# Substitutions in a minibinder against a Halanaerobium HDIG domain-containing protein

The site on this HDIG domain-containing protein from Halanaerobium poses a mixed chemical problem. Greasy side chains lie among charged groups, amides and serines, so a binder has to cover hydrophobic surface without stranding the polar atoms around it. All structures and binding outcomes here are predictions, with no experimental measurements behind them.

The target sequence, possibly a single domain of the protein: MNLKDFIINALSSKKPSLYFKNNEDVGKEIFPELYKLKAVPESEDYHYHDNTFDHVMMVVDEVAKKTNKLNIRYAALMHDIGKVETKEEILPHHYEHEKKGVDKLYKIASDKLSDQSIDSAAVVIRYHMMIKNWNELRPGTIVDMFNAIYDSPLSMEEFLIIIRADNLKKKNQEKNIPHEEISRIYNDYVKEIKQKNIEDRNKQSLFIANKK

The starting binder, 76 residues long: MKKLTEEERKKALEKLFEEMKERGFPHPSLTAMENVVPFLSPRDEETELLLEYIREQKEEHPEEDKKLQEMEEEEQ

Predicted starting complex, target first:
């Protein structure tokens, strides 16, 4: 069985985590990066999961409950793949972790999956940590994220399915992401900026600053 | 503007059906095919025409597609 068919079979199943766990011997051979996440601890633990593999399995299962689209389920599967080579990193400097995740994605998926699948996963990898700090994001940062999502195969709604799943079962903290506000501001941004072909970065940032 | 004959559309769907069976879907549903196509195929006009045809066939045969989806769930 090749990697492409392994991923399709797992993500097409009713409960993808069960497929990955029941086929671990084969999976370790053809998809070692996924199973290496078992050795990666979670520093802010979900109440039931001590490692990144179990976290990713929960996220994929929750996304699978919301959509049958494989490119979205794949983006969920890959969202933390950069953690396979994790060194202790201080939070505000996520760029290297996210970049490592995107590089790992291309190494695994290049020439095997469609550009749609790769681009969907890439935008999630790049922005899934950033959006969790929505209230603290500067307007220019939001513009970069919104433009990247707009140019991606994912809708904002599809992107947020993954973000909601990623944030399930966290402690009751200020990390509640305001999905309705983000969607509303994104939709306004698309309508007034992107659909009107306003490419000036300063105008884009000013629009977001006035909305937030 | 590019149009495919009904025969060409049908042949493309039959090819996809056989590819799905080779990938481990012994009774692939139109819904499963619709989910797999964007995952594997480039975003181009040919792919969009195939997806459009799959959706048309789903609308014409909704009960058959639902039954095949149920079989797929039992085969997991």
């Amino acid at each position: 069985m090749n990697l492409k068919d392994f991923i399709i079979n797992a993500l097409s199943s009713k409960k993808p985590s069960l497929y990955f766990k029941n086929n671990e011997d084969v999976g370790k051979e053809i998809f070692p990066e996924l199973y290496k996440l078992k050795a990666v601890p979670e520093s802010e633990d979900y109440h039931y999961h001590d490692n990144t593999f179990d976290h990713v399995m929960m996220v994929v299962d929750e996304v699978a409950k919301k959509t049958n689209k494989l490119n979205i389920r794949y983006a969920a599967l890959m969202h933390d793949i950069g953690k396979v080579e994790t060194k202790e990193e201080i939070l505000p400097h996520h760029y290297e972790h996210e970049k490592k995740g995107v590089d790992k994605l291309y190494k695994i998926a290049s020439d095997k999956l469609s550009d749609q699948s790769i681009d969907s996963a890439a935008v999630v990898i790049r922005y899934h940590m950033m959006i969790k700090n929505w209230n603290e994001l500067r307007p220019g940062t939001i513009v970069d994220m919104f433009n990247a999502i707009y140019d991606s195969p994912l809708s904002m709604e599809e992107f947020l399915i993954i973000i909601r799943a990623d944030n399930l079962k966290k402690k009751n903290q200020e990390k509640n992401i305001p999905h309705e506000e983000i969607s509303r501001i994104y939709n306004d941004y698309v309508k007034e900026i992107k659909q009107k072909n306003i490419e000036d970065r300063n105008k884009q940032s000013l629009f977001i600053a006035n909305k937030k | 503007m590019k149009k495919l004959t009904e025969e060409e559309r049908k042949k493309a769907l039959e090819k996809l059906f056989e590819e799905m069976k080779e990938r481990g879907f012994p009774h692939p549903s139109l819904t499963a095919m619709e989910n797999v196509v964007p995952f594997l195929s480039p975003r181009d006009e040919e792919t969009e025409l195939l997806l459009e045809y799959i959706r048309e066939q789903k609308e014409e045969h909704p009960e058959e597609d639902k039954k095949l989806q149920e079989m797929e769930e039992e085969e997991q």

The binder's second helix lies across the target's Ile8, Leu70 and the stretch around Ser114, while its first helix reaches Asp5. Each variant is compared with the parent, meaning the best design at that point.

## L40F in the starting design

The binder's Leu40, in the second helix, rests against the target's Ile8. L40F is predicted to bind more loosely than the parent. The model cannot place the variant reliably, so its contacts are unknown. Phenylalanine is just as greasy, but its rigid ring may be the wrong shape.

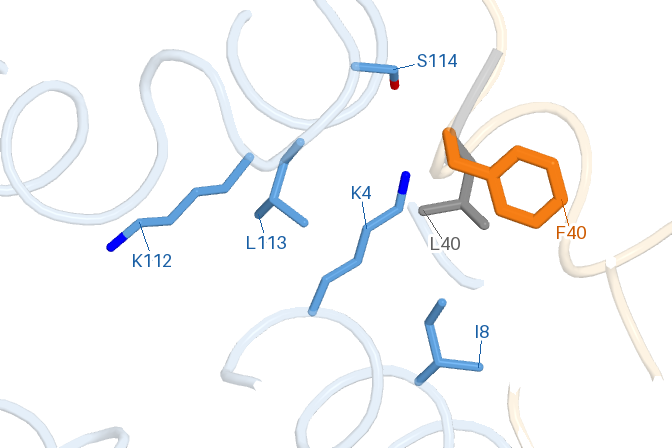
L40F near the target's Lys4, Ile8 and Leu113, with the old side chain gray, the new one orange and target residues blue. Dashes in these pictures mark polar contacts in a single prediction; the description keeps to bonds found in a majority of the models.

## R43S

Arg43, in a binder loop, lies against the target's Gln116 and Pro153. The call for R43S is that predicted binding is sharply down. No dependable bound arrangement emerges. Serine is probably too short to reach the surface that arginine covers.

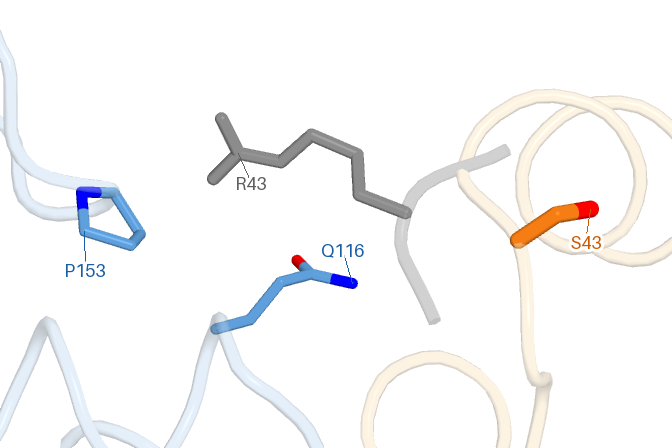
R43S overlaid on the parent's pose, beside the target's Gln116 and Pro153.

## R43Q

The same arginine, with its contacts to Gln116 and Pro153, now becomes glutamine. The computed outcome is an improvement, and R43Q is carried forward.

Gln43 gives up Pro153 but stays against Gln116 and hydrogen bonds to it. Elsewhere, the binder's Arg23 settles against Asp5 and its Phe39 against Asn71, while its Val36 leaves Leu70. Taken with the serine result, this suggests that the position needs reach, and that an amide makes a good partner for the target's amide.

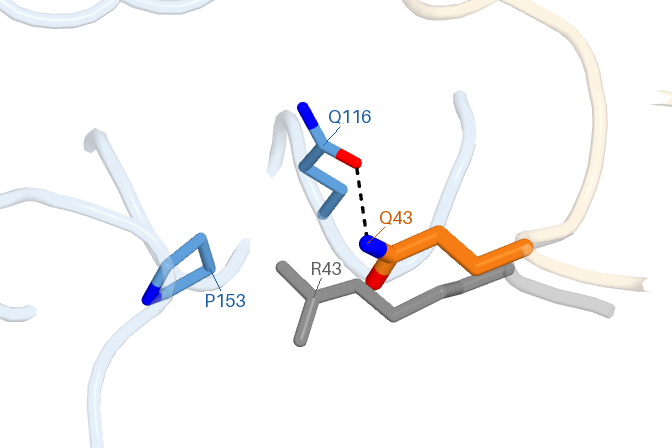
R43Q with the target's Gln116 and Pro153.

## L40F with Gln43 present

In this parent, Leu40 touches the target's Lys4 as well as Ile8. L40F greatly reduces predicted binding. Its placement is again uncertain, so the change at position 43 does not appear to make room for a ring.

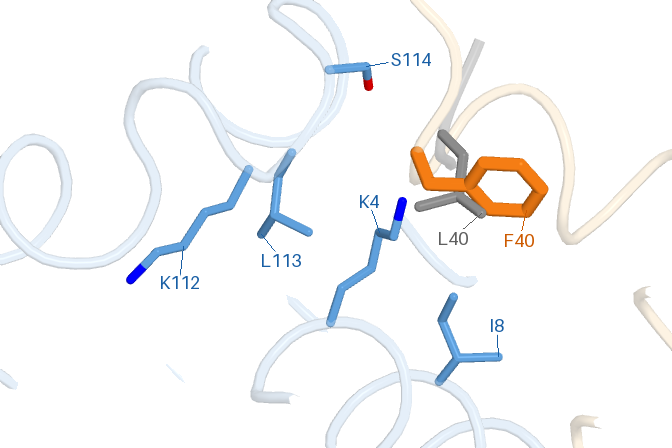
L40F near the target's Lys4, Ile8 and Leu113.

## R23Y

Arg23, in the binder's first helix, forms a salt bridge with the target's Asp5 and a backbone hydrogen bond to Asn9, though it sits near the like charge of Lys4. With R23Y, the expected outcome is a steep decline.

Tyrosine lies against Asp5 and Ile8 but keeps neither polar interaction. The binder's Phe25 and Val36 also lose Ile8, and Phe39 loses Asn71. The salt bridge seems to be worth more than any relief from repulsion by Lys4.

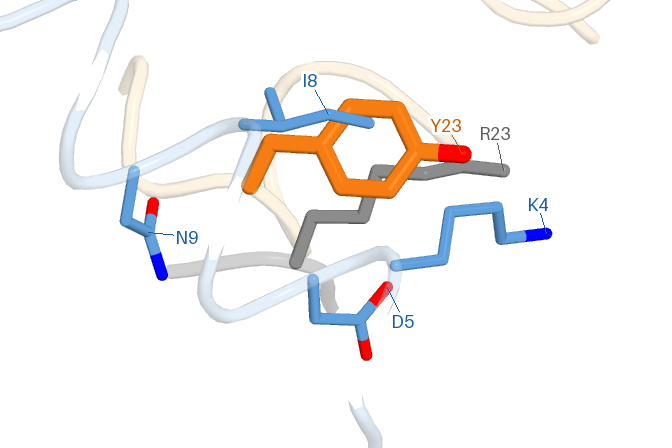
R23Y with the target's Lys4, Asp5, Ile8 and Asn9.

## R23P

Proline now replaces the arginine that pairs with Asp5. R23P is predicted to be far looser than the parent, and the model finds no convincing way to dock it. Proline carries no charge and lacks a backbone NH, so it may disrupt the helix as well as the ion pair.

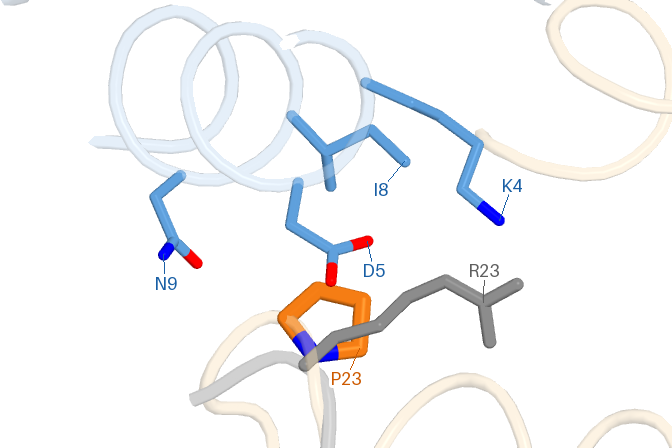
R23P with the target's Lys4, Asp5, Ile8 and Asn9.

## N35S

Asn35, in the binder's second helix, leans on the target's loop residue Asn68. For N35S, modelled binding is down by a wide margin. Serine only grazes Asn68 and Leu70, although the binder's Val36 regains Leu70. The shorter side chain likely leaves this edge of the interface poorly supported.

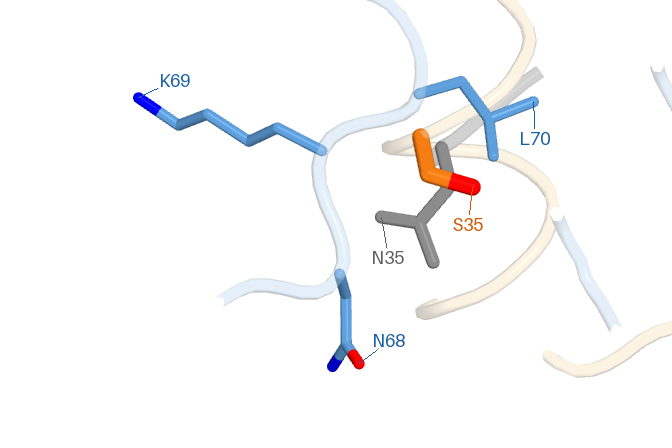
N35S with the target's Asn68, Lys69 and Leu70.

## L40P

The binder's Leu40, lying against Lys4 and Ile8, becomes proline. The predicted result for target engagement is a heavy loss, with no trustworthy bound structure. Proline would remove much of leucine's hydrophobic reach and could distort the helix next to Phe39.

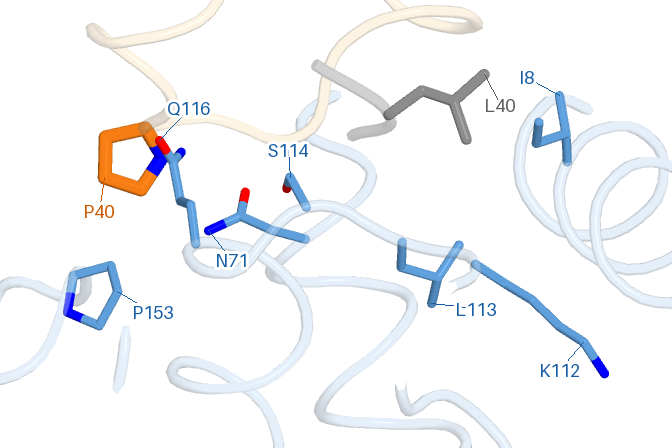
L40P overlaid on the parent's pose, near the target's Ile8, Leu113 and Ser114.

## T31Q

Thr31, in the binder's second helix, makes no consistent contact with the target. T31Q improves predicted binding and joins R43Q in the parent.

Gln31 has no consistent contact either, so the interface does not explain the gain. Glutamine generally suits helices better than β-branched threonine, which makes a steadier helix one possibility.

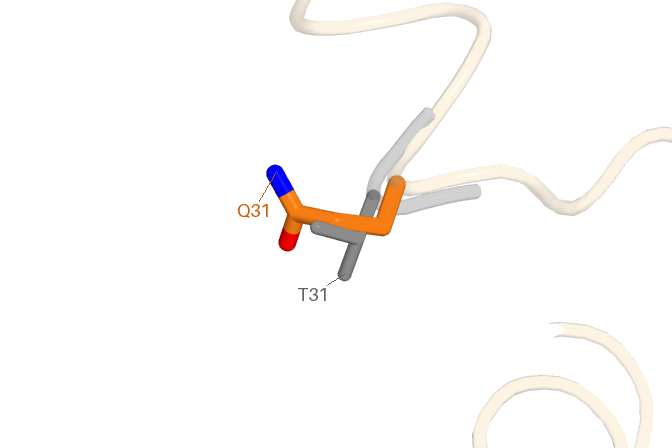
T31Q, with no target residue near enough to be drawn.

## R23N

The binder's Arg23, still paired with Asp5 and bonded to Asn9, becomes asparagine. The computed outcome is a large decline.

Asn23 only brushes those two target residues. The binder's Asn35 picks up contact with Asn68, but Val36 loses Ile8. As with tyrosine and proline, the likely problem is the absence of a long, positive side chain.

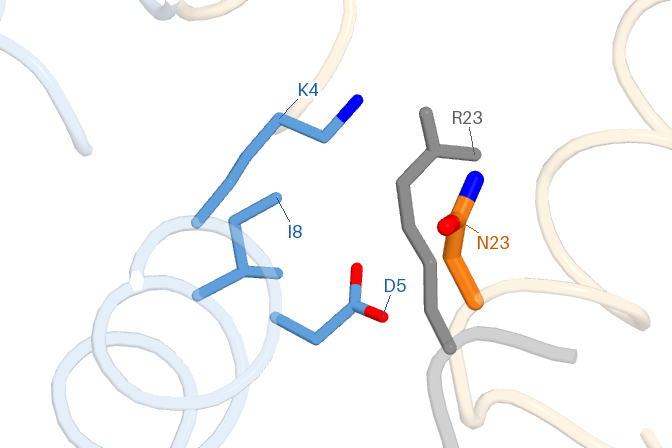
R23N with the target's Lys4, Asp5 and Ile8.

## L40F with Gln31 and Gln43 present

Leu40 still contacts the target's Lys4 and Ile8 in this parent. L40F is expected to bind much more weakly, and once more its position is unresolved. The same direction of effect across these backgrounds points to a local mismatch.

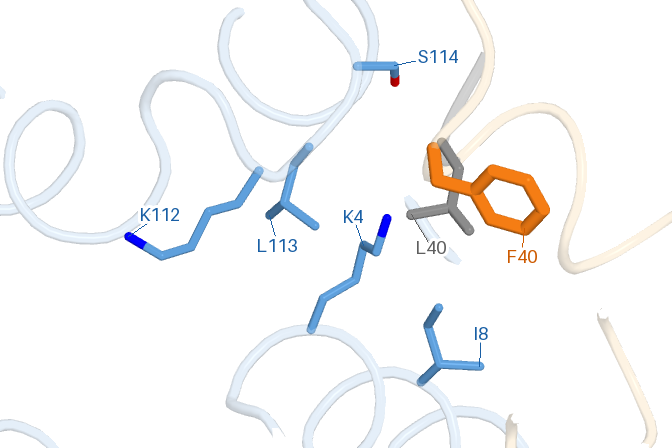
L40F beside the target's Lys4, Ile8 and Leu113.

## F25H

Phe25, in the loop after the binder's first helix, covers the target's Ile8 and Ser12. The prediction for F25H is that binding falls substantially.

Histidine hydrogen bonds to Asn9 instead, and the binder's Arg23 gains contact with Ile8. The new bond apparently cannot pay for taking a hydrophobic ring off the isoleucine.

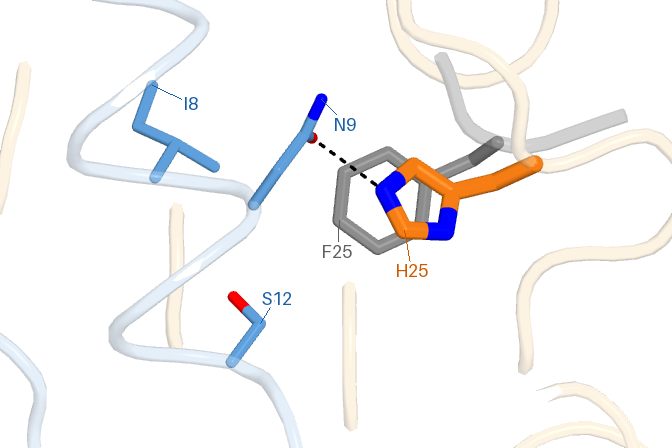
F25H with the target's Ile8, Asn9 and Ser12.

## P38F

Pro38, in the binder's second helix, makes backbone hydrogen bonds to the target's Ser114 and Gln116. The modelled effect of P38F on engagement is an improvement, so it is retained alongside T31Q and R43Q.

Phe38 keeps the Ser114 bond and lies against Asn71 and Gln116. The binder's Arg23 also gains Ile8, Gln31 reaches Asn68, and Asn35 hydrogen bonds to the Asn68 backbone. An aromatic ring can lie flat against amide groups, so it plausibly covers surface that proline leaves open.

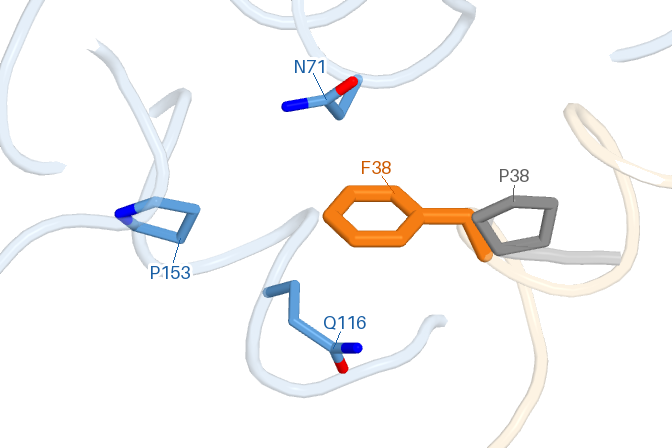
P38F with the target's Asn71, Gln116 and Pro153.

## L40H

Histidine replaces the binder's Leu40 next to Lys4 and Ile8. L40H greatly reduces computed binding and yields no reliable complex. A polar ring is probably a poor neighbor for Ile8. With phenylalanine and proline also faring badly, leucine's flexible aliphatic shape seems to matter.

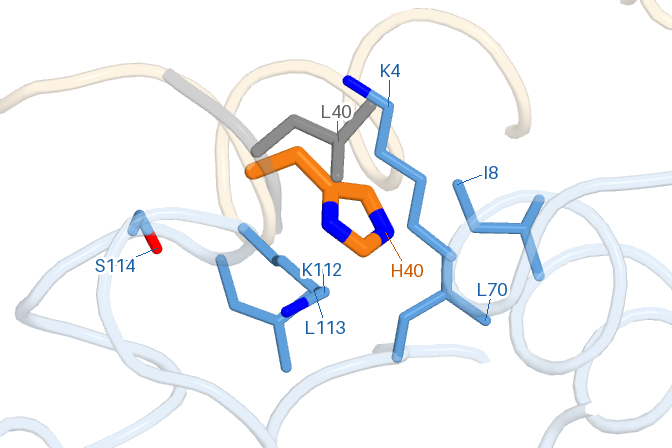
L40H overlaid on the parent's pose, near the target's Lys4, Ile8 and Leu113.

## F38G

This substitution removes the binder ring that lies against Asn71 and Gln116. The predicted outcome of F38G is a decline.

Glycine keeps the backbone bond to Ser114 but loses both ring contacts, while the binder's Glu73 gains a backbone hydrogen bond with the target's Lys14. This suggests that the ring itself contributes to the benefit of P38F, although glycine's flexibility may add a cost of its own.

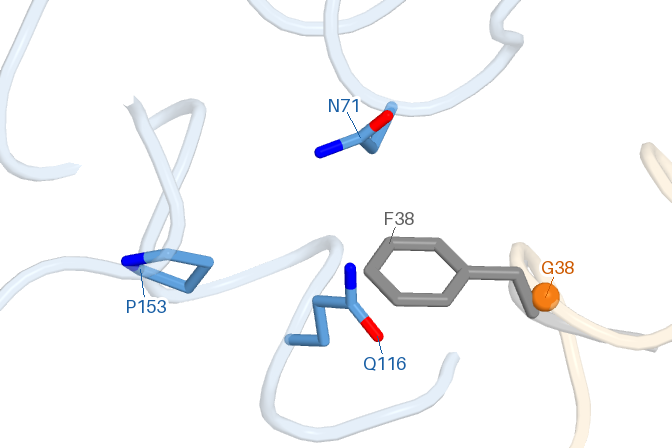
F38G with the target's Asn71, Gln116 and Pro153.

## Q69Y

Gln69, in the binder's fourth helix, has only glancing contact with the target's Asn68. Q69Y is predicted to bind far less tightly than the parent.

Tyrosine presses against Asn68 and hydrogen bonds to it. The binder's Asn35 gains a hydrogen bond there too, while Gln31 loses its contact. These changes do not readily explain so large a drop.

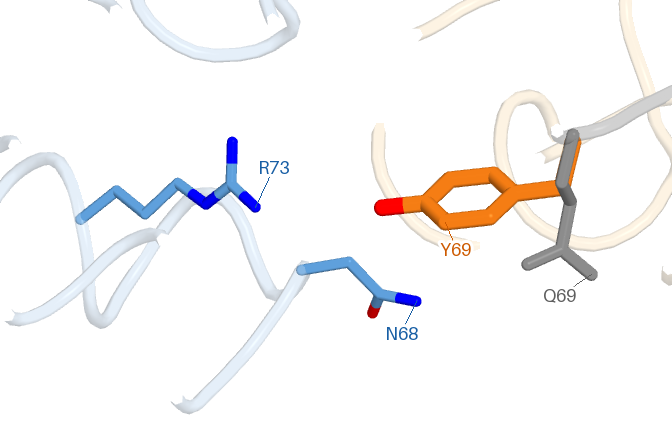
Q69Y with the target's Asn68 and Arg73.

## F39N

The binder's Phe39 sits among the target's Ile7, Ile8, Leu70, Asn71, Tyr74, Leu113 and Ser117, with backbone hydrogen bonds to Ser114 and Ser117. For F39N, expected binding is down drastically, and the variant cannot be positioned with confidence. A small amide would leave this largely hydrophobic pocket underfilled and be costly to bury.

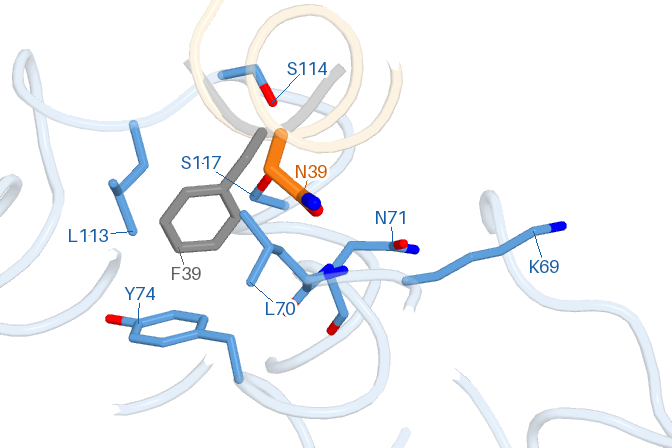
F39N overlaid on the parent's pose, among the target's Leu70, Asn71, Tyr74, Leu113, Ser114 and Ser117.

## V36I

Val36, in the binder's second helix, touches the target's Ile8. The computed outcome of V36I is a large loss.

Isoleucine reaches both Ile8 and Leu70, and the binder's Asn35 gains a hydrogen bond to Asn68. However, Arg23 loses Ile8 and its bond to Asn9, and Gln31 loses Asn68. The extra carbon may wedge the surfaces slightly out of alignment.

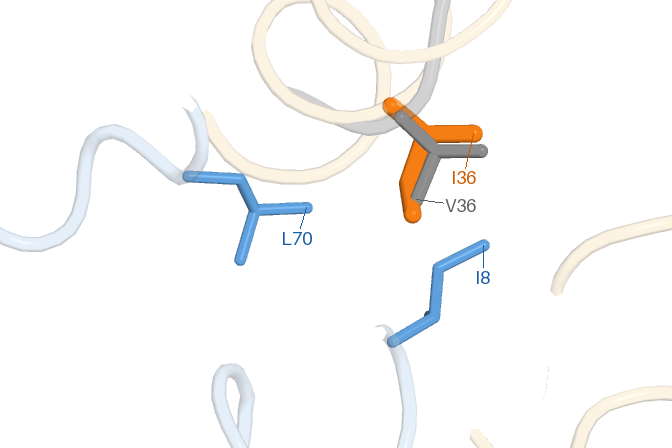
V36I with the target's Ile8 and Leu70.

## The resulting design

The best design is T31Q+P38F+R43Q. It has a confidently modelled interface and is predicted to bind far better than the start.

Its sequence: MKKLTEEERKKALEKLFEEMKERGFPHPSLQAMENVVFFLSPQDEETELLLEYIREQKEEHPEEDKKLQEMEEEEQ

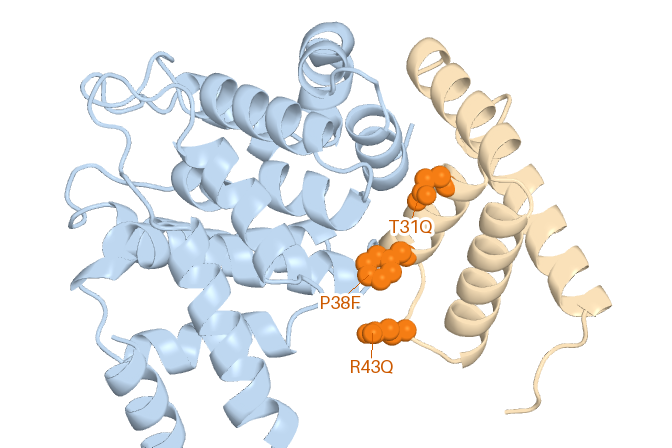
The whole final complex, with the target pale blue, the binder pale orange and the substituted side chains as orange spheres.

## What this target wants

The predictions favor a hydrophobic core built around the binder's Phe39, which fills the pocket lined by the target's Ile7, Ile8, Leu70, Tyr74 and Leu113. The binder should also cover Ile8 with closely fitted side chains: phenylalanine at 25, valine at 36 and leucine at 40.

Around that core, they favor arginine at binder position 23 to pair with Asp5, asparagine at 35 beside Asn68, an aromatic ring at 38 against Asn71 and Gln116, and glutamine at 43 to reach Gln116. Glutamine at 31 is also preferred, for less certain reasons.

They disfavor polar replacements in the core, extra bulk at 36, rings or proline at 40, loss of the charge at 23, shortened side chains at 35, 38 or 43, and tyrosine at 69. Several variants gain a contact and still lose predicted binding, so judge each new interaction together with what it displaces.